# Designing a minibinder against a DUF1508 protein

The target is a DUF1508 domain-containing protein from Pseudarthrobacter enclensis, and the sequence used may be just one domain of it. Its site combines several strands and their adjoining loops with one face of a helix.

Target sequence: MAGHFELVPEPNKEFRVELVDGRGNVIATSIPFEDSTAAVAAISAFRSMAAVAPIRDNTGAAPGPRTRKPRQ

Starting binder, 93 residues: SGLSEEEKLELYALSFVPPGPGERSARESPEVRALERELASLIRRLARRPDERLRRRAREVNLELYRRYNGEPPPDPEGYFRRMREIIERIAS

Folding the sequences together gives this model.
């Protein structure tokens, strides 16, 4: 799978964007955004540079466990 | 926007920091939270217009967050920033 951006909810109703590589590793995390609208706007600005992979929205995901992998 | 494509790429890259083993613990610190909020503010301002002084500060804050998340600064800061720009460019393309 090609790399992509993921929208991730954080405590205190903040959101972050994660850069995920083709192996599924989180290679970077963004500054915090106050709400999902601001985060989506930021992702849209990132994508306007060129055609990019689709945004993967994890804010509506089931409450199952989700772990960040340490960088290798 | 008044930013060149290269300026946009740099700005987007400065918005991200690699997570490290201490990232979640570091984020509990009010000092780290303040740095994160400062970087977010700098990015919003730079998105409106280029500003050399704010860009330098954004780079400094990004590097300090790297240190806080990873326990040490990147050994080659210019190489680190170049790699971040390359990663963002690849995903954006």

At the outset, the binder's first helix lies against the target helix, and binder S15 and V17 form backbone hydrogen bonds with target I31 and T29. All structures and binding effects described here come from computational prediction, and none has been measured. Each mutant is made from and compared with the parent sequence, the best design up to that point.

## The first helix and its surroundings

What does S15L, in the binder's first helix, do? It comes out about level in the prediction. Leucine keeps serine's backbone hydrogen bond to target I31 and adds nonpolar contact with that residue. Other contacts lapse, including the salt bridge from binder R27 to target E10, and the parent sequence stays.

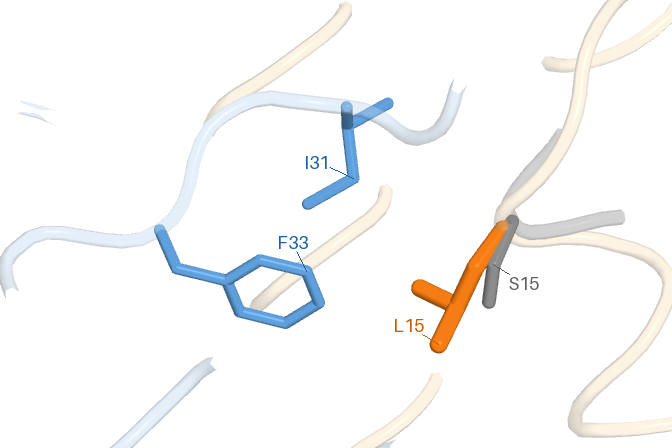
S15L beside target I31 and F33, with the old side chain in gray, the new one in orange and target residues in blue. Throughout, dashed lines are the polar contacts of just the one model drawn; the text follows the consensus of the predictions, so the two can differ.

How do P75A and S93Q fare together? The pair is computed to be favorable and enters the parent sequence. Loop position 75 has no lasting target contact with either residue. At the binder's C terminus, serine grazes target A50 and A51, and glutamine only A50. These contacts do not explain the gain.

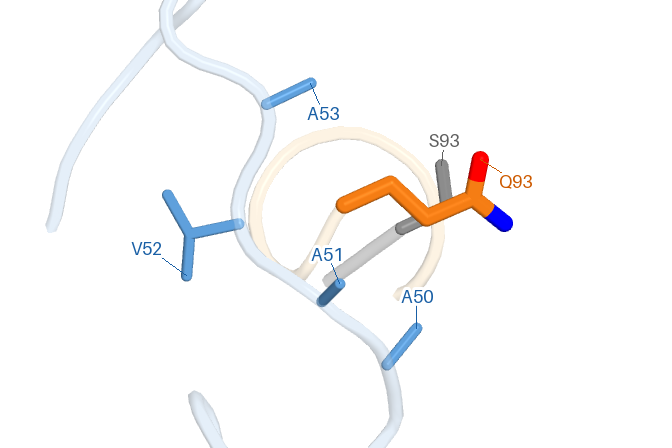
S93Q with target A50, A51, V52 and A53.

What follows from F16M, A40E and A92P? This mutant comes out far behind in the prediction, and its pose shifts. In the loop after the first helix, methionine keeps target A28, T29 and S30 but loses the ring's contacts with F5, V17, L19 and F46. Binder position 40 trades target I31 for F33 and brings a negative charge near target E34, while proline at 92 may disturb the fifth helix. Lost hydrophobic packing, repulsion and backbone strain could all contribute.

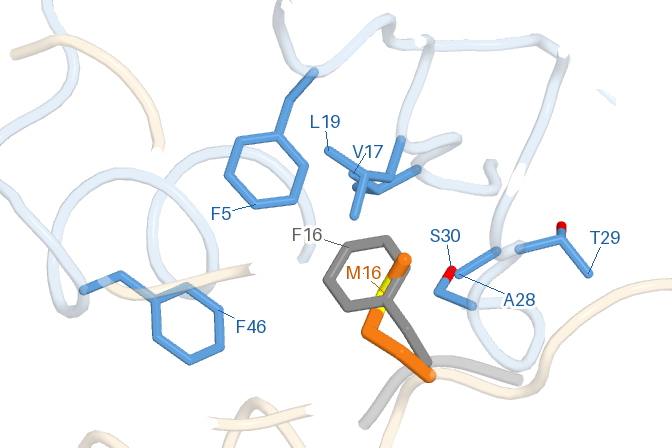
F16M among target F5, V17, L19, A28, T29, S30 and F46.

What is the effect of Y12A in the first helix? It is computed to be unfavorable. Tyrosine spans A45, F46 and M49 on the target helix, whereas alanine reaches only F46. Since this is the sole substitution, the broad side chain appears to provide useful coverage.

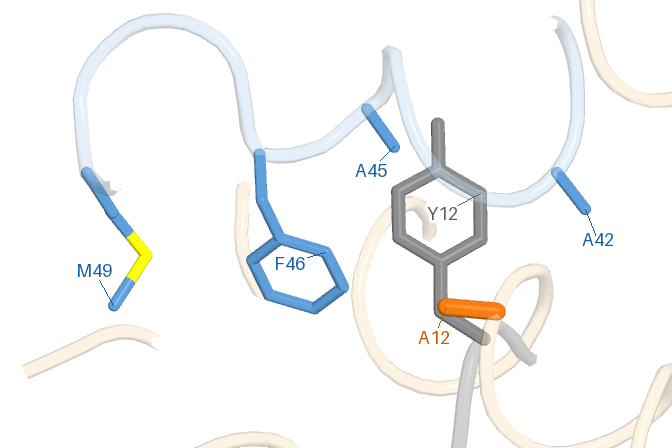
Y12A facing target A42, A45, F46 and M49.

What happens when the first helix takes E5P, L9F and S15L? The mutant comes out ahead in the prediction and becomes the parent sequence. Glutamate at 5 only brushed target M49, but proline rests against V52. Phenylalanine at 9 adds target F46 to leucine's contact with M49, and binder L15 covers target I31 and F33 while keeping its backbone bond. More buried nonpolar surface is a plausible reason. S15L was neutral alone, so the gain may come from the other substitutions or from the combination.

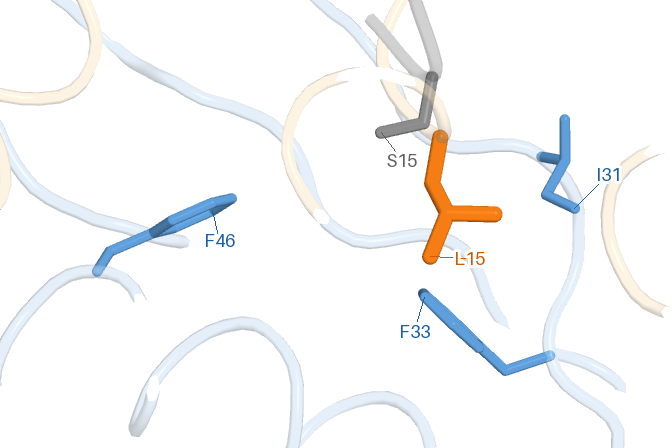
S15L with target I31, F33 and F46.

Where does pairing Y12A with R27L lead? The mutant falls far behind in the prediction, with an altered pose. Binder position 12 gives up target A42 and A45, keeping only F46. In the second helix, leucine loses arginine's contact with target R16 and finds no steady replacement. The earlier cost of Y12A makes it a likely contributor, although R27L's share is unknown.

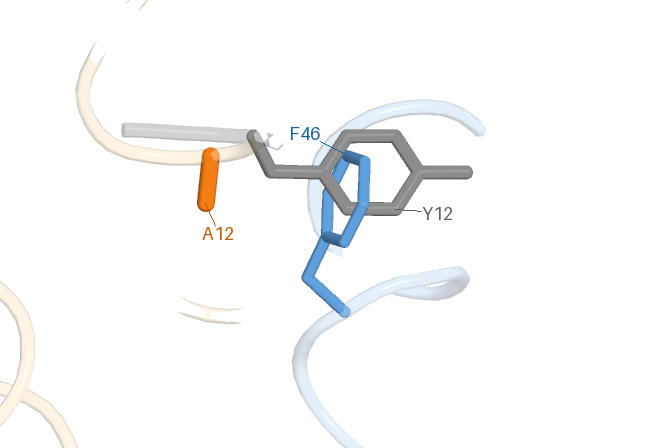
Y12A near target F46, with the old binder laid onto the new pose.

## The helices and loop around the target strands

How does I88F in the fifth helix compare? It is computed to be unfavorable. Phenylalanine keeps isoleucine's contacts with target L19 and F46 and adds F5. However, binder F16 loses target L19, binder P5 loses V52, and binder L39 loses I31. The larger ring may crowd a patch it shares with binder F16.

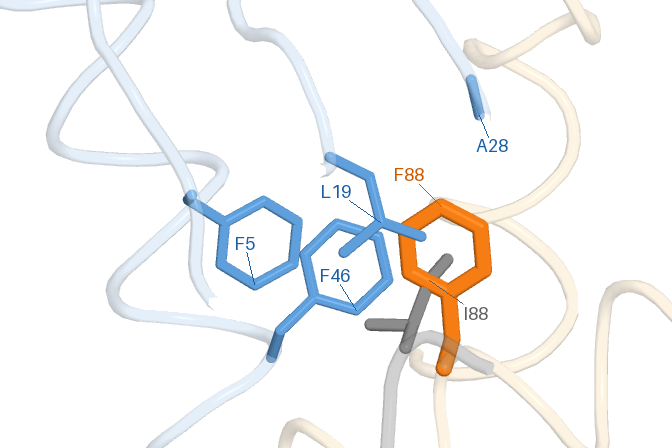
I88F among target F5, L19, A28 and F46.

What does A47L in the third helix do? It comes out ahead in the prediction and is carried forward. Neither residue makes a steady target contact, though binder R27 gains a hydrogen bond to target T29. Leucine might improve the binder's internal packing, but the contacts do not establish a cause.

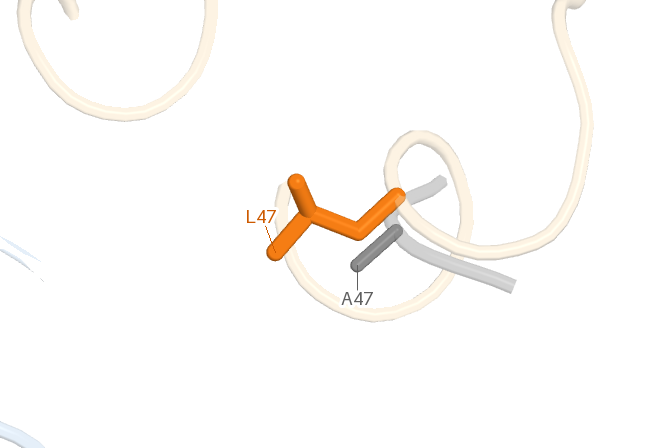
A47L, with no target residue close enough to be drawn.

What comes of R27M with L65T? The pair is computed to be about neutral, so the parent sequence stands. Arginine lay against target R16 and hydrogen-bonded to T29, while methionine only skims both. In the fourth helix, threonine loses leucine's faint contact with target I31. Relief of repulsion between the two arginines may offset the lost bond.

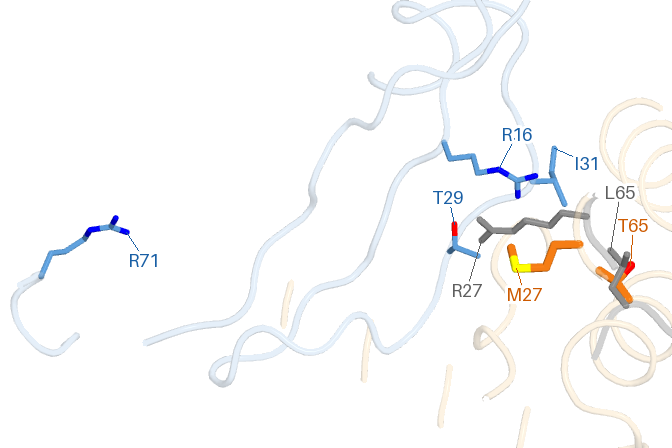
R27M and L65T with target R16, T29, I31 and R71.

How does the binder respond to P19W and R27G? This mutant is also roughly level in the prediction and is not kept. Loop proline touched target I27, whereas tryptophan covers V26, I27 and T29, and a new backbone hydrogen bond forms with I27. Glycine gives up nearly all of arginine's contacts, and binder Y69 now hydrogen-bonds to target R16. Gains and losses may cancel, but binder R27 again looks replaceable.

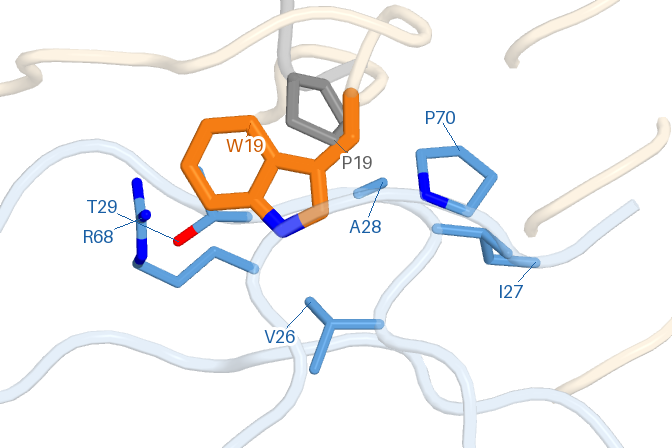
P19W with target V26, I27, A28, T29, R68 and P70.

What do F9M, L15I and E36V do together? They are computed to be unfavorable. Methionine at 9 retains target F46 and M49, and isoleucine at 15 adds target S30 and F46 to leucine's contacts. In the third helix, valine stays against target I31 and P32 but cannot form glutamate's salt bridge to R16. That loss may matter, as may the poorer helix-forming tendency of beta-branched residues.

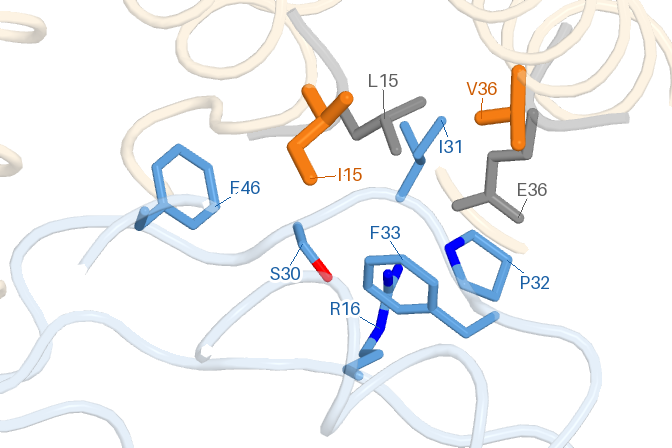
L15I and E36V with target R16, S30, I31, P32, F33 and F46.

What is the result of P18V in the loop after the first helix? It is computed to be favorable and joins the parent sequence. Valine, like proline, makes only glancing contact with target I27 and A28. Around it, binder P19 moves from target I27 to A28, binder M84 also reaches A28, and binder R27 swaps its bond to target T29 for a salt bridge with E10. Removing the proline ring may let the loop settle better along the strand.

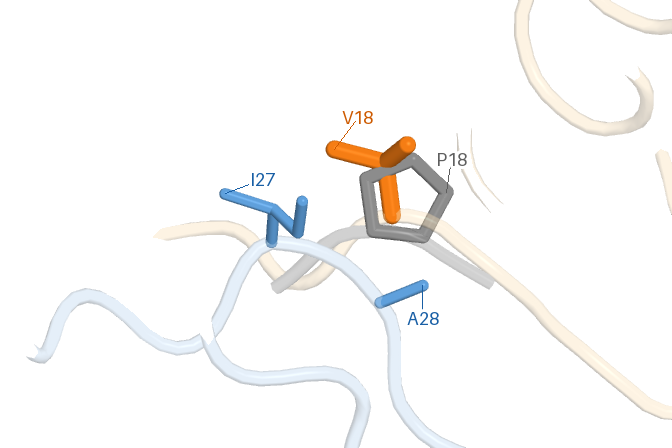
P18V beside target I27 and A28.

How do P19L, E86W and A92M perform? The mutant comes out behind in the prediction. Leucine at 19 adds target I27 and T29 to proline's V26 and A28, with a backbone bond to I27. Position 86 has no steady target contact before or after. Methionine at 92 adds target A50 to alanine's F5, F46 and R47, while binder I88 loses target L19. Crowding around the fifth helix is possible, but the cause is not isolated.

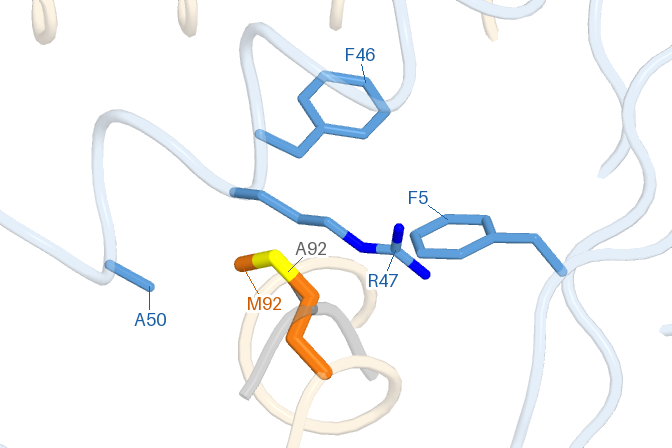
A92M with target F5, F46, R47 and A50.

## The aromatic patch and its rim

What happens with F9L and F16Y? The pair is computed to be strongly unfavorable. Leucine at 9 still meets target F46 and M49, though binder P5 loses V52 and binder Y12 loses A41. Tyrosine at 16 keeps phenylalanine's contacts with target V17, L19, T29, S30 and F46 and adds A28. Its hydroxyl may be costly to bury in this largely nonpolar patch.

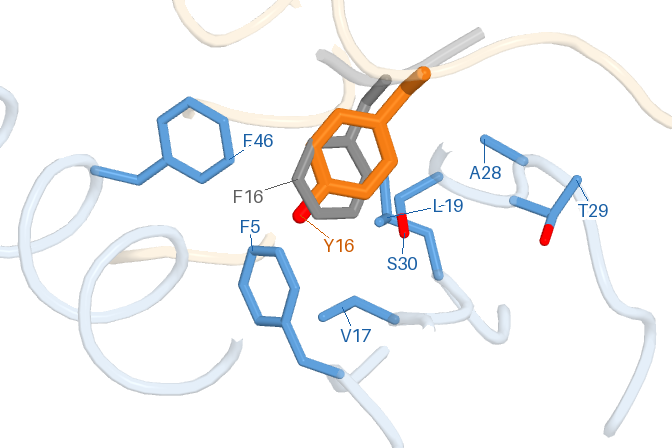
F16Y among target F5, V17, L19, A28, T29, S30 and F46.

Where do F9V, R27A and E89Q leave the design? They put it behind in the prediction. Valine at 9 retains target F46 and M49, but binder P5 again loses V52. Alanine at 27 gives up the salt bridge to target E10 and the contact with R16, and position 89 still only grazes target M49. Because earlier mutants tolerated losing binder R27, the smaller side chain at 9 is a reasonable suspect.

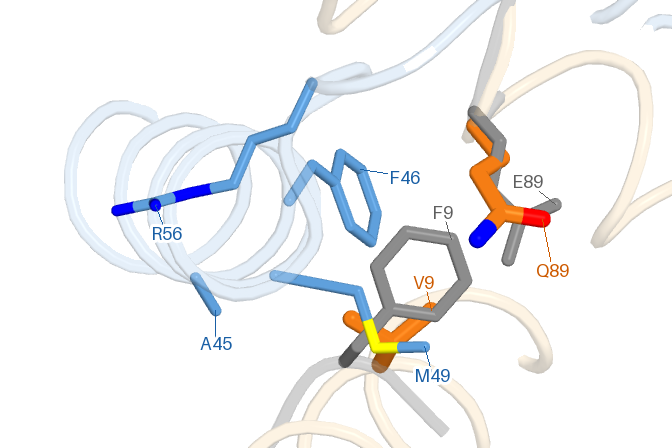
F9V and E89Q with target A45, F46, M49 and R56.

What about L39Y with E89R? This mutant comes out far behind in the prediction. In the third helix, tyrosine contacts target I31 just as leucine did. In the fifth, a faint contact with target M49 gives way to equally faint ones with A50 and A53. Binder Y12 loses target A41, but such small changes leave the size of the drop unexplained.

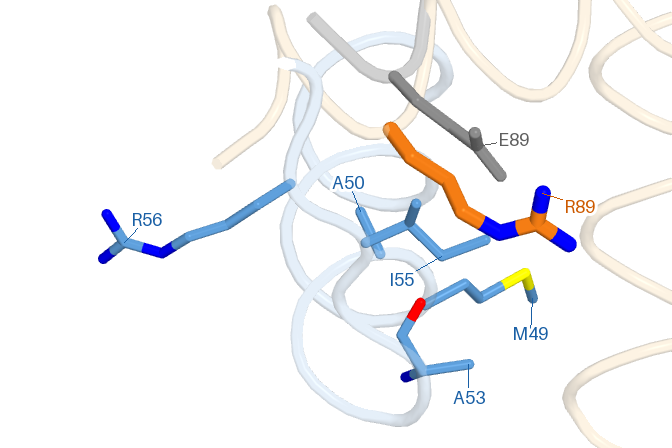
E89R near target M49, A50, A53, I55 and R56.

What is the outcome of F9R, F16V and Y69F? They are computed to be unfavorable. Arginine at 9 keeps target M49 but loses F46, and valine at 16 no longer reaches target V17 and L19. In the fourth helix, position 69 loses a slight contact with target T29. Thinner hydrophobic coverage at both 9 and 16 is a likely explanation.

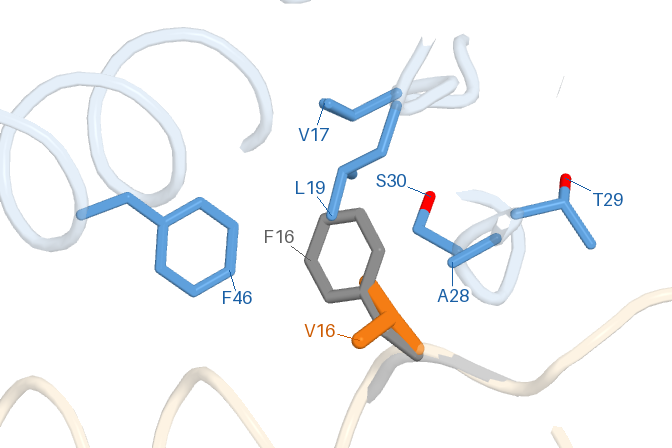
F16V with target V17, L19, A28, T29, S30 and F46.

How does the binder fare with F16Y, E36R and E86Y? It comes out far behind in the prediction. Position 16 keeps the same partners, position 36 stays against target I31 and P32, and position 86 still has no steady contact. Binder R27 loses target R16, and binder R33 loses its salt bridge to E14. An added positive charge near target R16 may hurt. Both F16Y mutants drop sharply, which points toward the hydroxyl, though neither tests it alone.

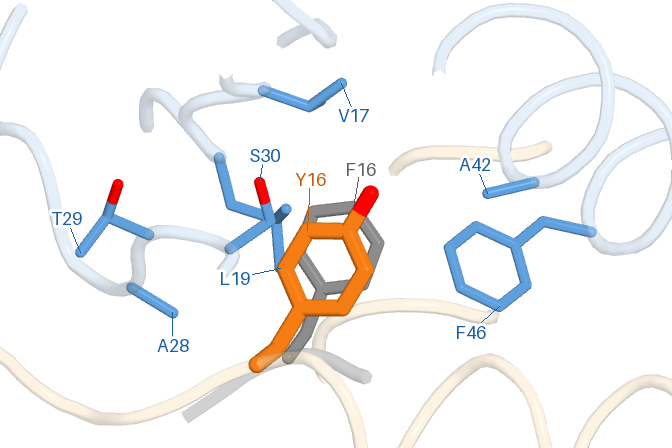
F16Y with target V17, L19, A28, T29, S30, A42 and F46.

## What the target asks of a binder

The best design carries E5P, L9F, S15L, P18V, A47L, P75A and S93Q. It comes out far ahead of the start in the prediction, and its interface is modelled with confidence.

Final sequence: SGLSPEEKFELYALLFVVPGPGERSARESPEVRALERELASLIRRLLRRPDERLRRRAREVNLELYRRYNGEPPADPEGYFRRMREIIERIAQ

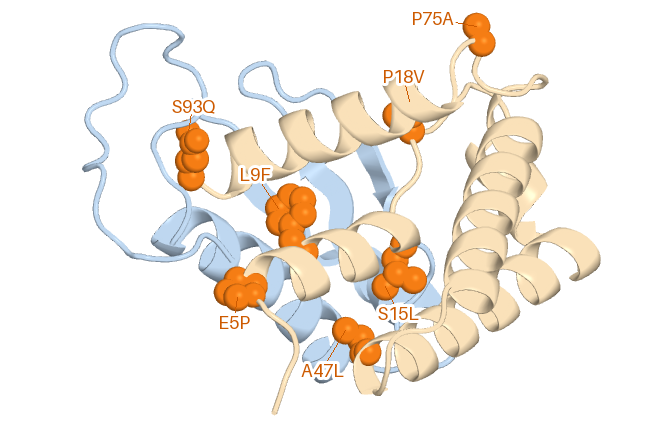
The whole final complex, with the target in pale blue, the binder in pale orange and side chains that differ from the start as orange spheres.

The predictions favor broad nonpolar coverage of the target helix, with binder P5 against M49 and V52, F9 against F46 and M49, and Y12 across A41, A42, A45 and F46. They favor phenylalanine at binder position 16, between the target's strands and F46. Every mutant replacing binder F9 or F16 falls behind, although all of them carry other substitutions too.

Along the target strand, the favored design has backbone hydrogen bonds from binder L15 to I31 and from binder V17 to T29, followed by valine rather than proline at 18. Binder I88, I91 and A92 cover the patch around target F5, L19 and F46 with aliphatic side chains. At the rim, binder R33 pairs with target E14, while binder R27 appears replaceable.

The predictions argue against alanine at binder position 12 and phenylalanine at 88. Less directly, they discourage a hydroxyl or a smaller side chain at 16, and new charges facing like charges on the target. Added contacts do not guarantee better predicted binding, and positions with little or no target contact, such as binder 18 and 47, can still improve it.